Q: Which surface of the target does the binder cover? The target is a YiiD C-terminal domain-containing protein from Sulfuricurvum, possibly just one domain of it, and the design is a 74-residue minibinder.

Target: MQRLFPDLVGKVIPVLRDSQIKFKKPTTDTIHAIATISDEETETFKTGLDKKGRAMIGVDVELRDESEVVVCIGRFTWFVQVLNV

Starting binder: QRPKRLEETFDLKKLDVEEFARIIKGQGTRISIEFDEPEPPPPGFSKSRVLQLAVALVINRKSLFKLLFKIFNQ

The predicted pose of the binder on its target:
């Protein structure tokens, strides 16, 4: 991940605390993946980072095949700490 | 502010499943898994689950880091 966002190296420590995943249908084809972070959780997350230098946030994932069938759903919960706080 | 949404397409035939399996094993994260399908899985199902998990891990991490980038570079 640091390869995509080098400006974050040395600024934050993200830890994936929990991964919940449900496999609904096997696939070997193209997958359309969607990751979403809610606005409400984003505001709580920003506040925690600002006031305490650390916060939790969840990322919701949905994978669909080319027929729009949901093949997998997941929720990933991150703990993020700001360095030098 | 709009929802932080990232959408990406993955071609599972081009993914190296063994490389992603090593990445998953190297993570210090706890993974809770549920299945809708009956057990035991059909042949090839284990590859599909590994690849789906790999895709889910890639996109969720990318989504988080895009959010962090926006927060720390605004």

A: It covers two strand edges and a largely hydrophobic surface. The binder's first strand pairs with target Ile31 to Ile37, its second with target Ser19 to Phe23, and its second helix lies across target Phe23, Leu63, Phe76, Trp78 and Phe45. All structures and binding outcomes here are computed, not measured.

Q: Does Glu37Asn + Gln52Thr raise, lower or preserve binding?

A: It is predicted to preserve it. In the helix, Thr52 keeps target Phe23 and Cys72 and adds Ile31, but gives up Thr27, Leu63 and a hydrogen bond to the Lys25 backbone. Loop residue 37 goes from glancing contact to nothing steady. Neither edit is kept.

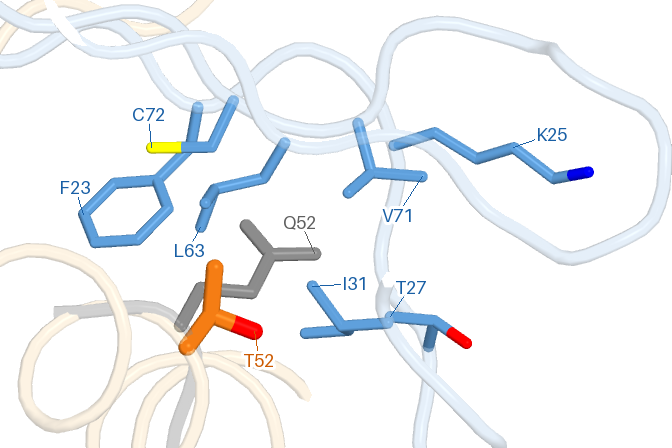
Gln52Thr near target Phe23, Lys25 and Cys72, with the old side chain gray, the new one orange and target residues blue. Each close-up shows one of several predicted models, with close polar atoms joined by dashes; the text goes by what most predictions agree on, which may be fewer bonds.

Q: How does Lys62Arg + Phe72Met alter the interaction?

A: The modelled interaction is essentially unaltered, so the starting design stays. Near the helix's end, methionine covers target Leu8 and Val12 as phenylalanine does, suggesting that this patch needs no aromatic ring. Arg62 rests against target Leu4, whereas the lysine only grazes target Phe5.

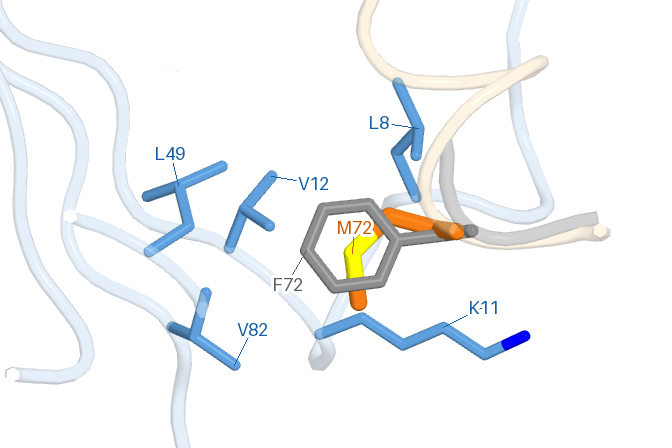
Phe72Met beside target Leu8, Val12 and Leu49.

Q: Is binding stronger or weaker with Ile33Leu + Phe45Glu?

A: Neither; it is computed to be about equal. On the second strand, Leu33 holds target Ile21 but lets go of Phe23. In the binder's loop, Glu45 meets target Pro26 just as the phenylalanine does. Both edits are set aside.

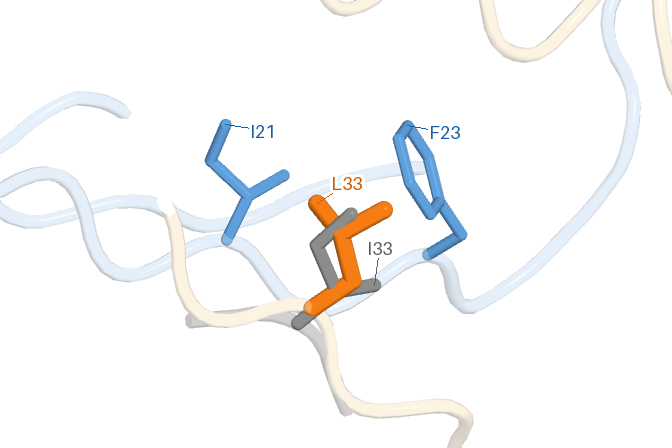
Ile33Leu with target Ile21 and Phe23.

Q: What does Ser32Thr + Phe45Trp do to binding?

A: It leaves predicted binding about unchanged and is not carried forward. Binder residue 32 pairs with target Ser19 and Ile21 through its backbone, which threonine also supplies. The loop's aromatic side chain switches from target Pro26 to Phe23.

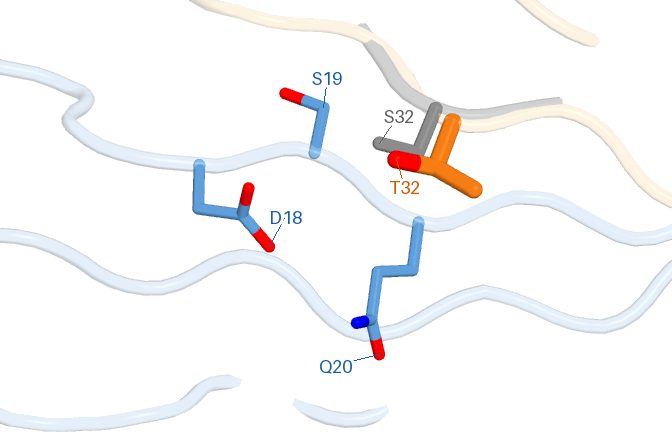
Ser32Thr alongside target Asp18, Ser19 and Gln20.

Q: Does Gln52Phe + Leu68Trp make the binder stick better?

A: No, predicted binding is worse, and the pair is dropped. Phe52 adds target Ile31 and Val71, but its ring cannot hydrogen-bond to the target's Lys25 backbone. Farther along the helix, Trp68 trades target Phe45 for Val12, Leu49 and Val82, while binder Phe69 and Phe72 lose target Phe5 and Leu8, respectively. Either the missing bond or crowding by tryptophan could be responsible.

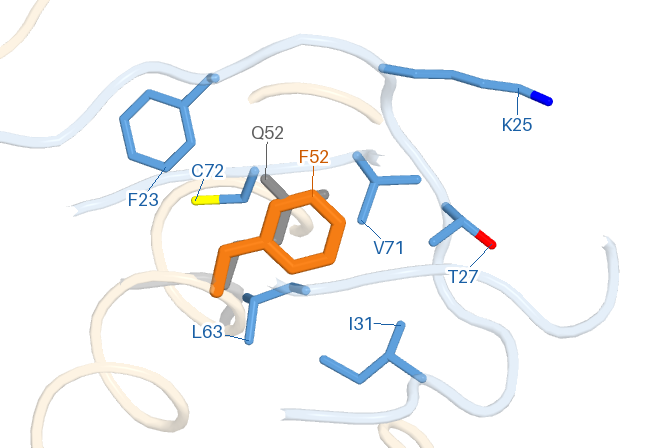
Gln52Phe among target Phe23, Ile31, Leu63 and Val71.

Q: Is binding raised, lowered or preserved by Lys13Thr + Gln52Arg + Ser63Ala?

A: Raised, in the prediction. Arg52 keeps the hydrogen bond to the target's Lys25 backbone and adds one to that of Val71. Arginine plausibly suits this spot because its long stem lies against hydrophobic residues while its tip reaches backbone carbonyls. Binder residues 13 and 63 only brush the target before and after, though no edit is tested alone. All three enter the best design so far.

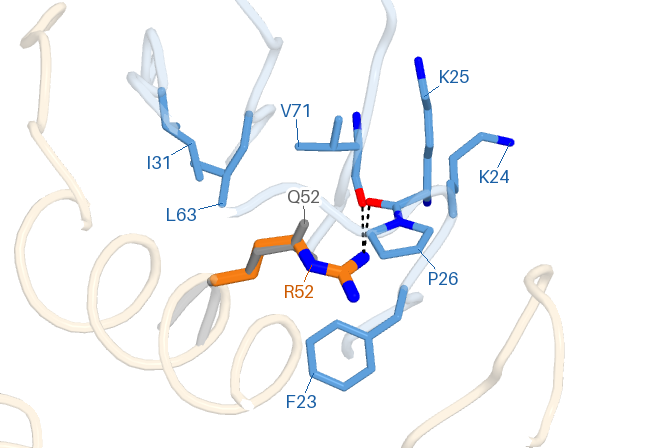
Gln52Arg with target Phe23, Lys25, Leu63 and Val71.

Q: How does the interaction change with Pro3Tyr + Glu34Asp?

A: The computed interaction is enhanced, and both edits are kept. On the first strand, Pro3 has no steady contact, whereas Tyr3 lies against target Thr36 and Ser38. Asp34 retains the backbone pairing with target Ile21 and Phe23. Elsewhere, binder Thr29 gains a hydrogen bond to target Ser19, and binder Glu37 one to the target's Lys25 backbone. Replacing proline, a poor strand former, may help, but the two effects cannot be separated.

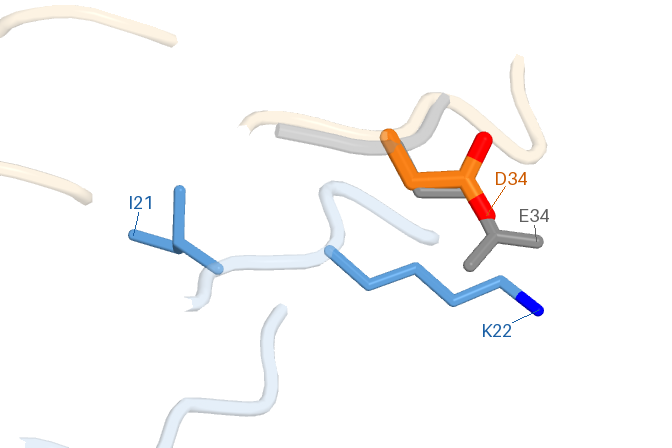
Glu34Asp next to target Ile21 and Lys22.

Q: Stronger or weaker with Leu6Glu + Ser48Thr?

A: Weaker, as modelled, so neither stays. Early in the helix, Ser48 touches target Pro26 and hydrogen-bonds to the Thr27 backbone; Thr48 merely rests on that threonine. Glu6 keeps the strand's pairing with target Ala35. The lost bond may matter, as may placing a charge beside a nonpolar residue.

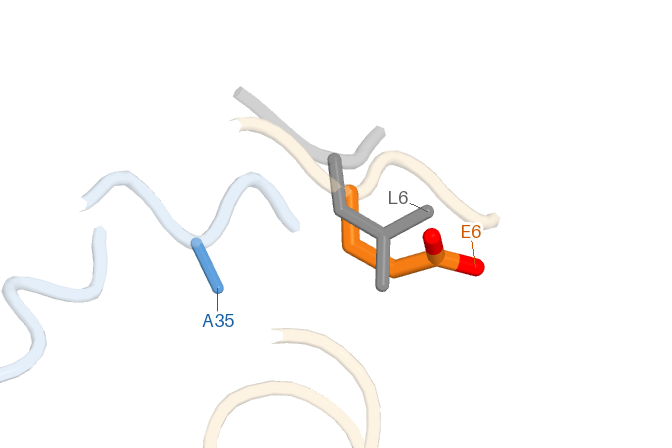
Leu6Glu opposite target Ala35.

Q: What is the effect of Tyr3Pro + Phe69Glu?

A: It is expected to impair binding and is discarded. Restoring proline reduces the packing on target Thr36 and Ser38 to faint contacts nearby. In the helix, Glu69 still meets target Phe5, but a carboxylate is probably a poorer partner for that ring than another ring is.

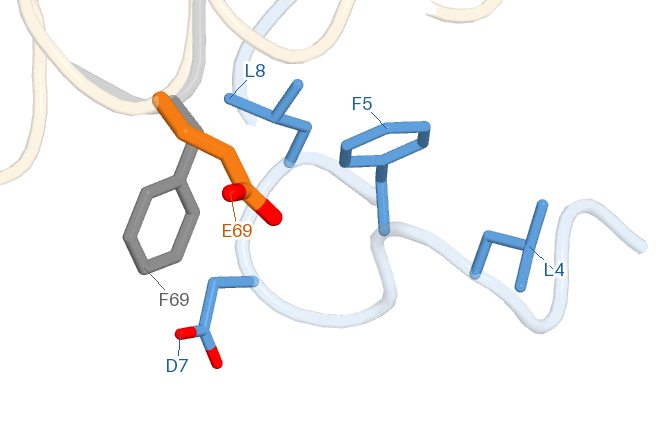
Phe69Glu near target Leu4, Phe5, Asp7 and Leu8.

Q: Does Glu37Lys + Asn60Met improve the binder's hold?

A: No, it makes predicted binding far worse. In mid-helix, Asn60 touches target Val59 and Phe76 and hydrogen-bonds to Trp78. Methionine packs more widely but loses that bond. Lys37 gives up the loop's grip on target Phe23 through Pro26, perhaps repelled by the lysines there. Both edits remove a polar anchor, and neither is kept.

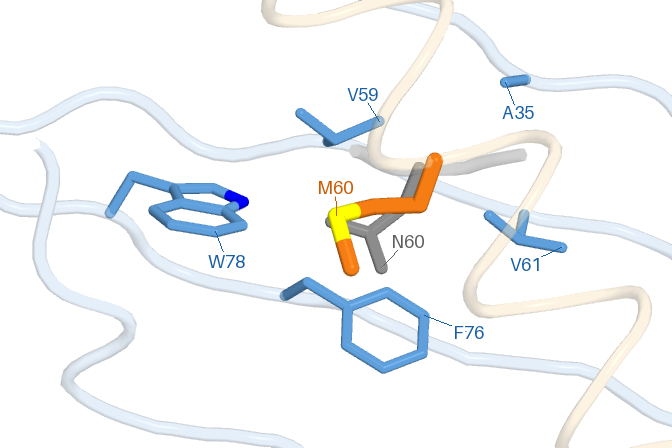
Asn60Met among target Val59, Val61, Phe76 and Trp78.

Q: Does Leu12Ile + Ile59Val + Phe69Ala raise, lower or preserve binding?

A: It lowers computed binding sharply. In a loop, Ile12 keeps target Thr28 and Ile31 but loses Thr27 and Asp29. In the helix, Val59 no longer reaches target Ile34, and Ala69 offers target Phe5 only a methyl group. Thinner packing in several places is a likely cause, and all three edits are dropped.

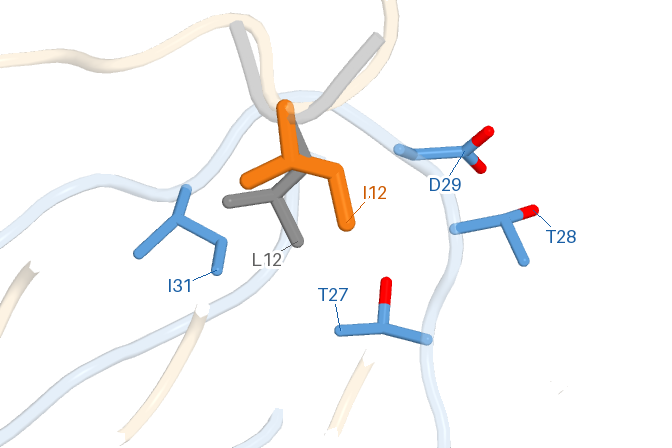
Leu12Ile beside target Thr27, Thr28, Asp29 and Ile31.

Q: How does Asn60Glu + Arg61Asp alter the interaction?

A: The predicted interaction is greatly diminished, and the pair is rejected. Both original residues contact target Trp78. The variant cannot be placed reliably on the target, so its contacts are unknown, but adjacent negative charges would plausibly be costly on such a hydrophobic surface.

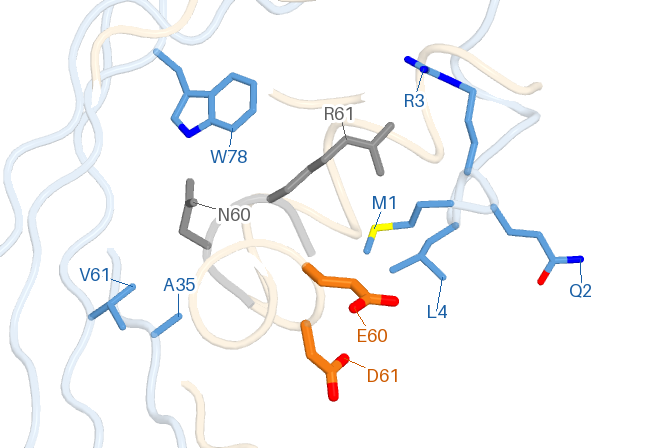
Asn60Glu + Arg61Asp, with the variant laid onto the earlier design's pose, near target Ala35, Val61 and Trp78.

Q: Is the Glu8Gln + Phe45Tyr variant's binding stronger or weaker?

A: Much weaker, by prediction, so it is left behind. Gln8 keeps the backbone pairing with target Ala33. Tyr45 stays on target Pro26 and gains a hydrogen bond to the Lys25 backbone, but both it and binder Leu12 lose target Thr27 and Thr28. That may contribute, though the contacts hardly explain so large a drop.

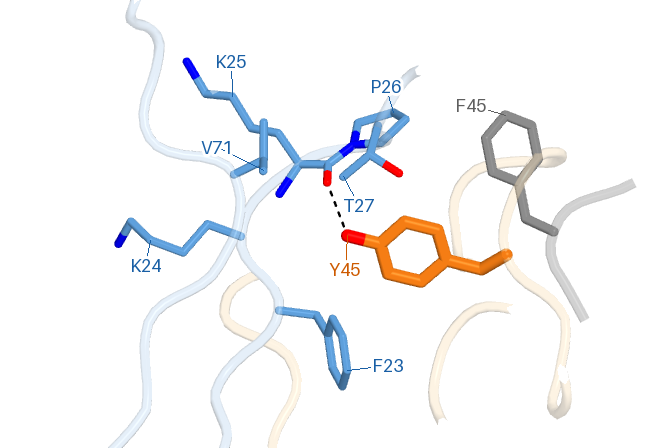
Phe45Tyr, with the old binder laid onto the new pose, near target Lys25, Pro26 and Thr27.

Q: What does Tyr3Thr + Arg49Val do to binding?

A: It impairs modelled binding and is not retained. Thr3 swaps packing on target Thr36 and Ser38 for a backbone hydrogen bond to Asp39. In the helix, Val49 touches target Phe23 as arginine does. As in the Tyr3Pro round, the result suggests that the tyrosine is useful, though each removal comes with another edit.

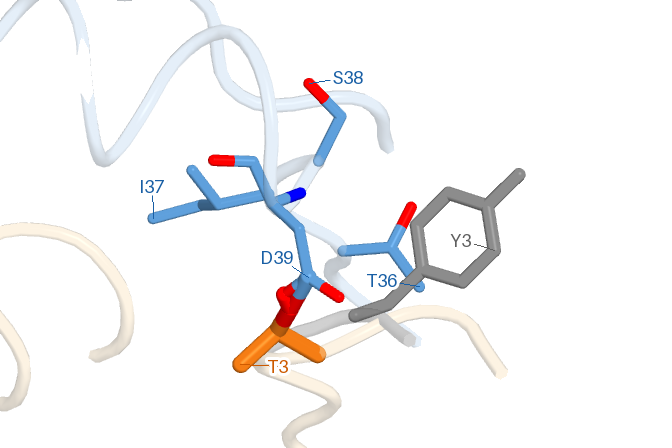
Tyr3Thr along target Thr36, Ile37, Ser38 and Asp39.

Q: Does the binder stick better with Arg2Phe + Lys4Ile?

A: Yes, predicted binding improves, and both edits join the best design so far. Phe2 settles on target Thr36 in place of binder Tyr3. Ile4 stays on target Ile37, though lysine's salt bridge to target Asp39 goes. Backbone pairing with that aspartate passes from binder residue 2 to Gln1, and binder Tyr3 gains backbone bonds to target Ile37 and Asp39. Better strand pairing may outweigh the lost charges.

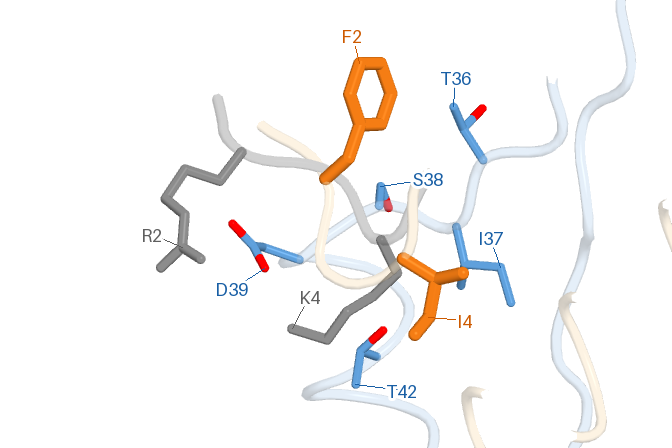
Arg2Phe + Lys4Ile with target Thr36, Ile37 and Asp39.

Q: Does Ser32Val + Leu67Ile raise binding, lower it or preserve it?

A: It preserves it, as computed. Val32 maintains the pairing with target Ser19 and Ile21 while losing touch with Gln20. In the helix, Ile67 keeps target Ile37 and Phe45 and exchanges Ile57 for Thr42, apparently an even trade. Neither is adopted.

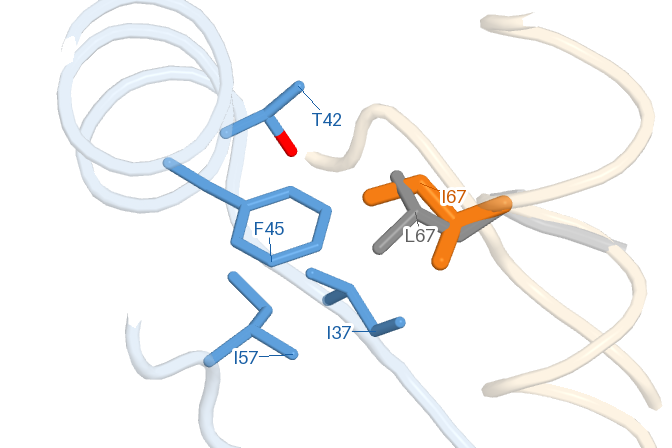
Leu67Ile among target Ile37, Thr42, Phe45 and Ile57.

Q: How does Leu57Ile + Ile71Leu affect the interaction?

A: It leaves the predicted interaction about the same. Both helix edits keep size and hydrophobicity. Ile57 loosens its contact with target Phe76, while Leu71 still covers target Phe45 and Lys46. The best design so far stands.

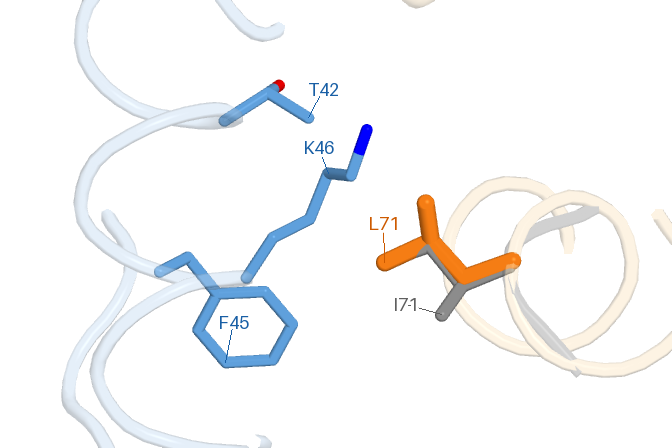
Ile71Leu beside target Thr42, Phe45 and Lys46.

Q: Stronger or weaker with Phe2Met + Asp36Tyr?

A: Weaker, in the model, so both are dropped. Just past the second strand, Asp36 pairs with the backbone of target Phe23, touches Lys22 and forms a salt bridge with Lys24. Tyr36 makes no lasting contact. Met2 keeps target Thr36 and adds Ser38, so losing the aspartate seems the likelier cause.

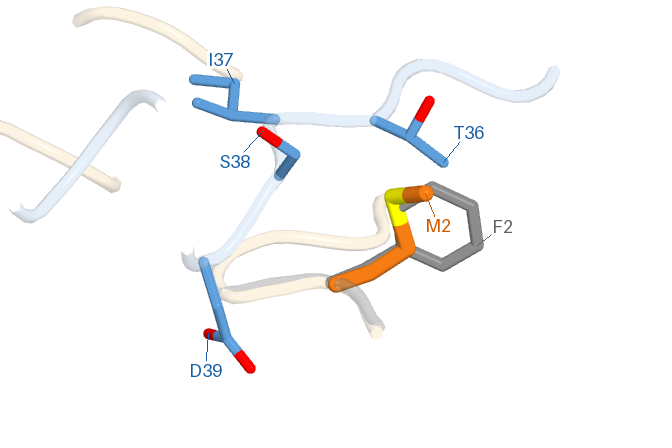
Phe2Met near target Thr36, Ser38 and Asp39.

Q: Which design comes out best overall?

A: The one carrying Arg2Phe + Pro3Tyr + Lys4Ile + Lys13Thr + Glu34Asp + Gln52Arg + Ser63Ala. It is predicted to bind far better than the start, with a confidently modelled interface.

Its sequence: QFYIRLEETFDLTKLDVEEFARIIKGQGTRISIDFDEPEPPPPGFSKSRVLRLAVALVINRKALFKLLFKIFNQ

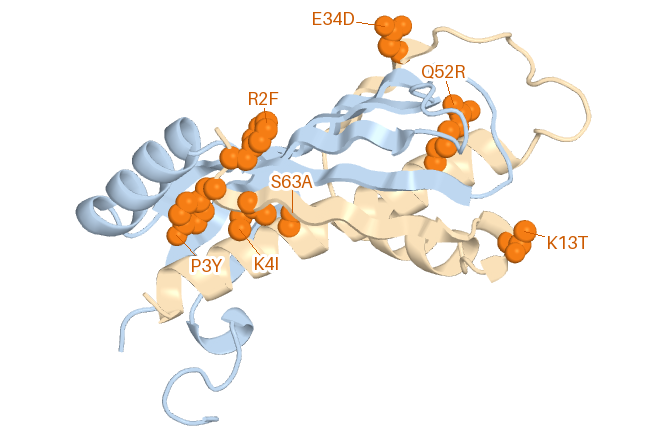
The whole final complex, with the target pale blue, the binder pale orange and side chains that differ from the start as orange spheres.

Q: What does this target want from a binder?

A: The predictions favor backbone pairing along both strand edges, with a mostly hydrophobic helix covering the adjoining surface. Because the edits come in groups, individual preferences are inferences.

On the binder, the favored set is Phe2, Tyr3 and Ile4 at the start of the first strand, Leu12 in the following loop, and acidic Asp36 and Glu37 beside the target's lysines. The helix does best with Arg52 reaching the target backbone, Asn60 bonding to target Trp78, and sizeable hydrophobic side chains at binder positions such as 59 and 69. Binder positions 32, 33, 57, 67, 71 and 72 tolerate modest swaps.

The predictions argue against proline at binder position 3, paired acids at 60 and 61, trimming several hydrophobic side chains together, and giving up hydrogen bonds for extra bulk.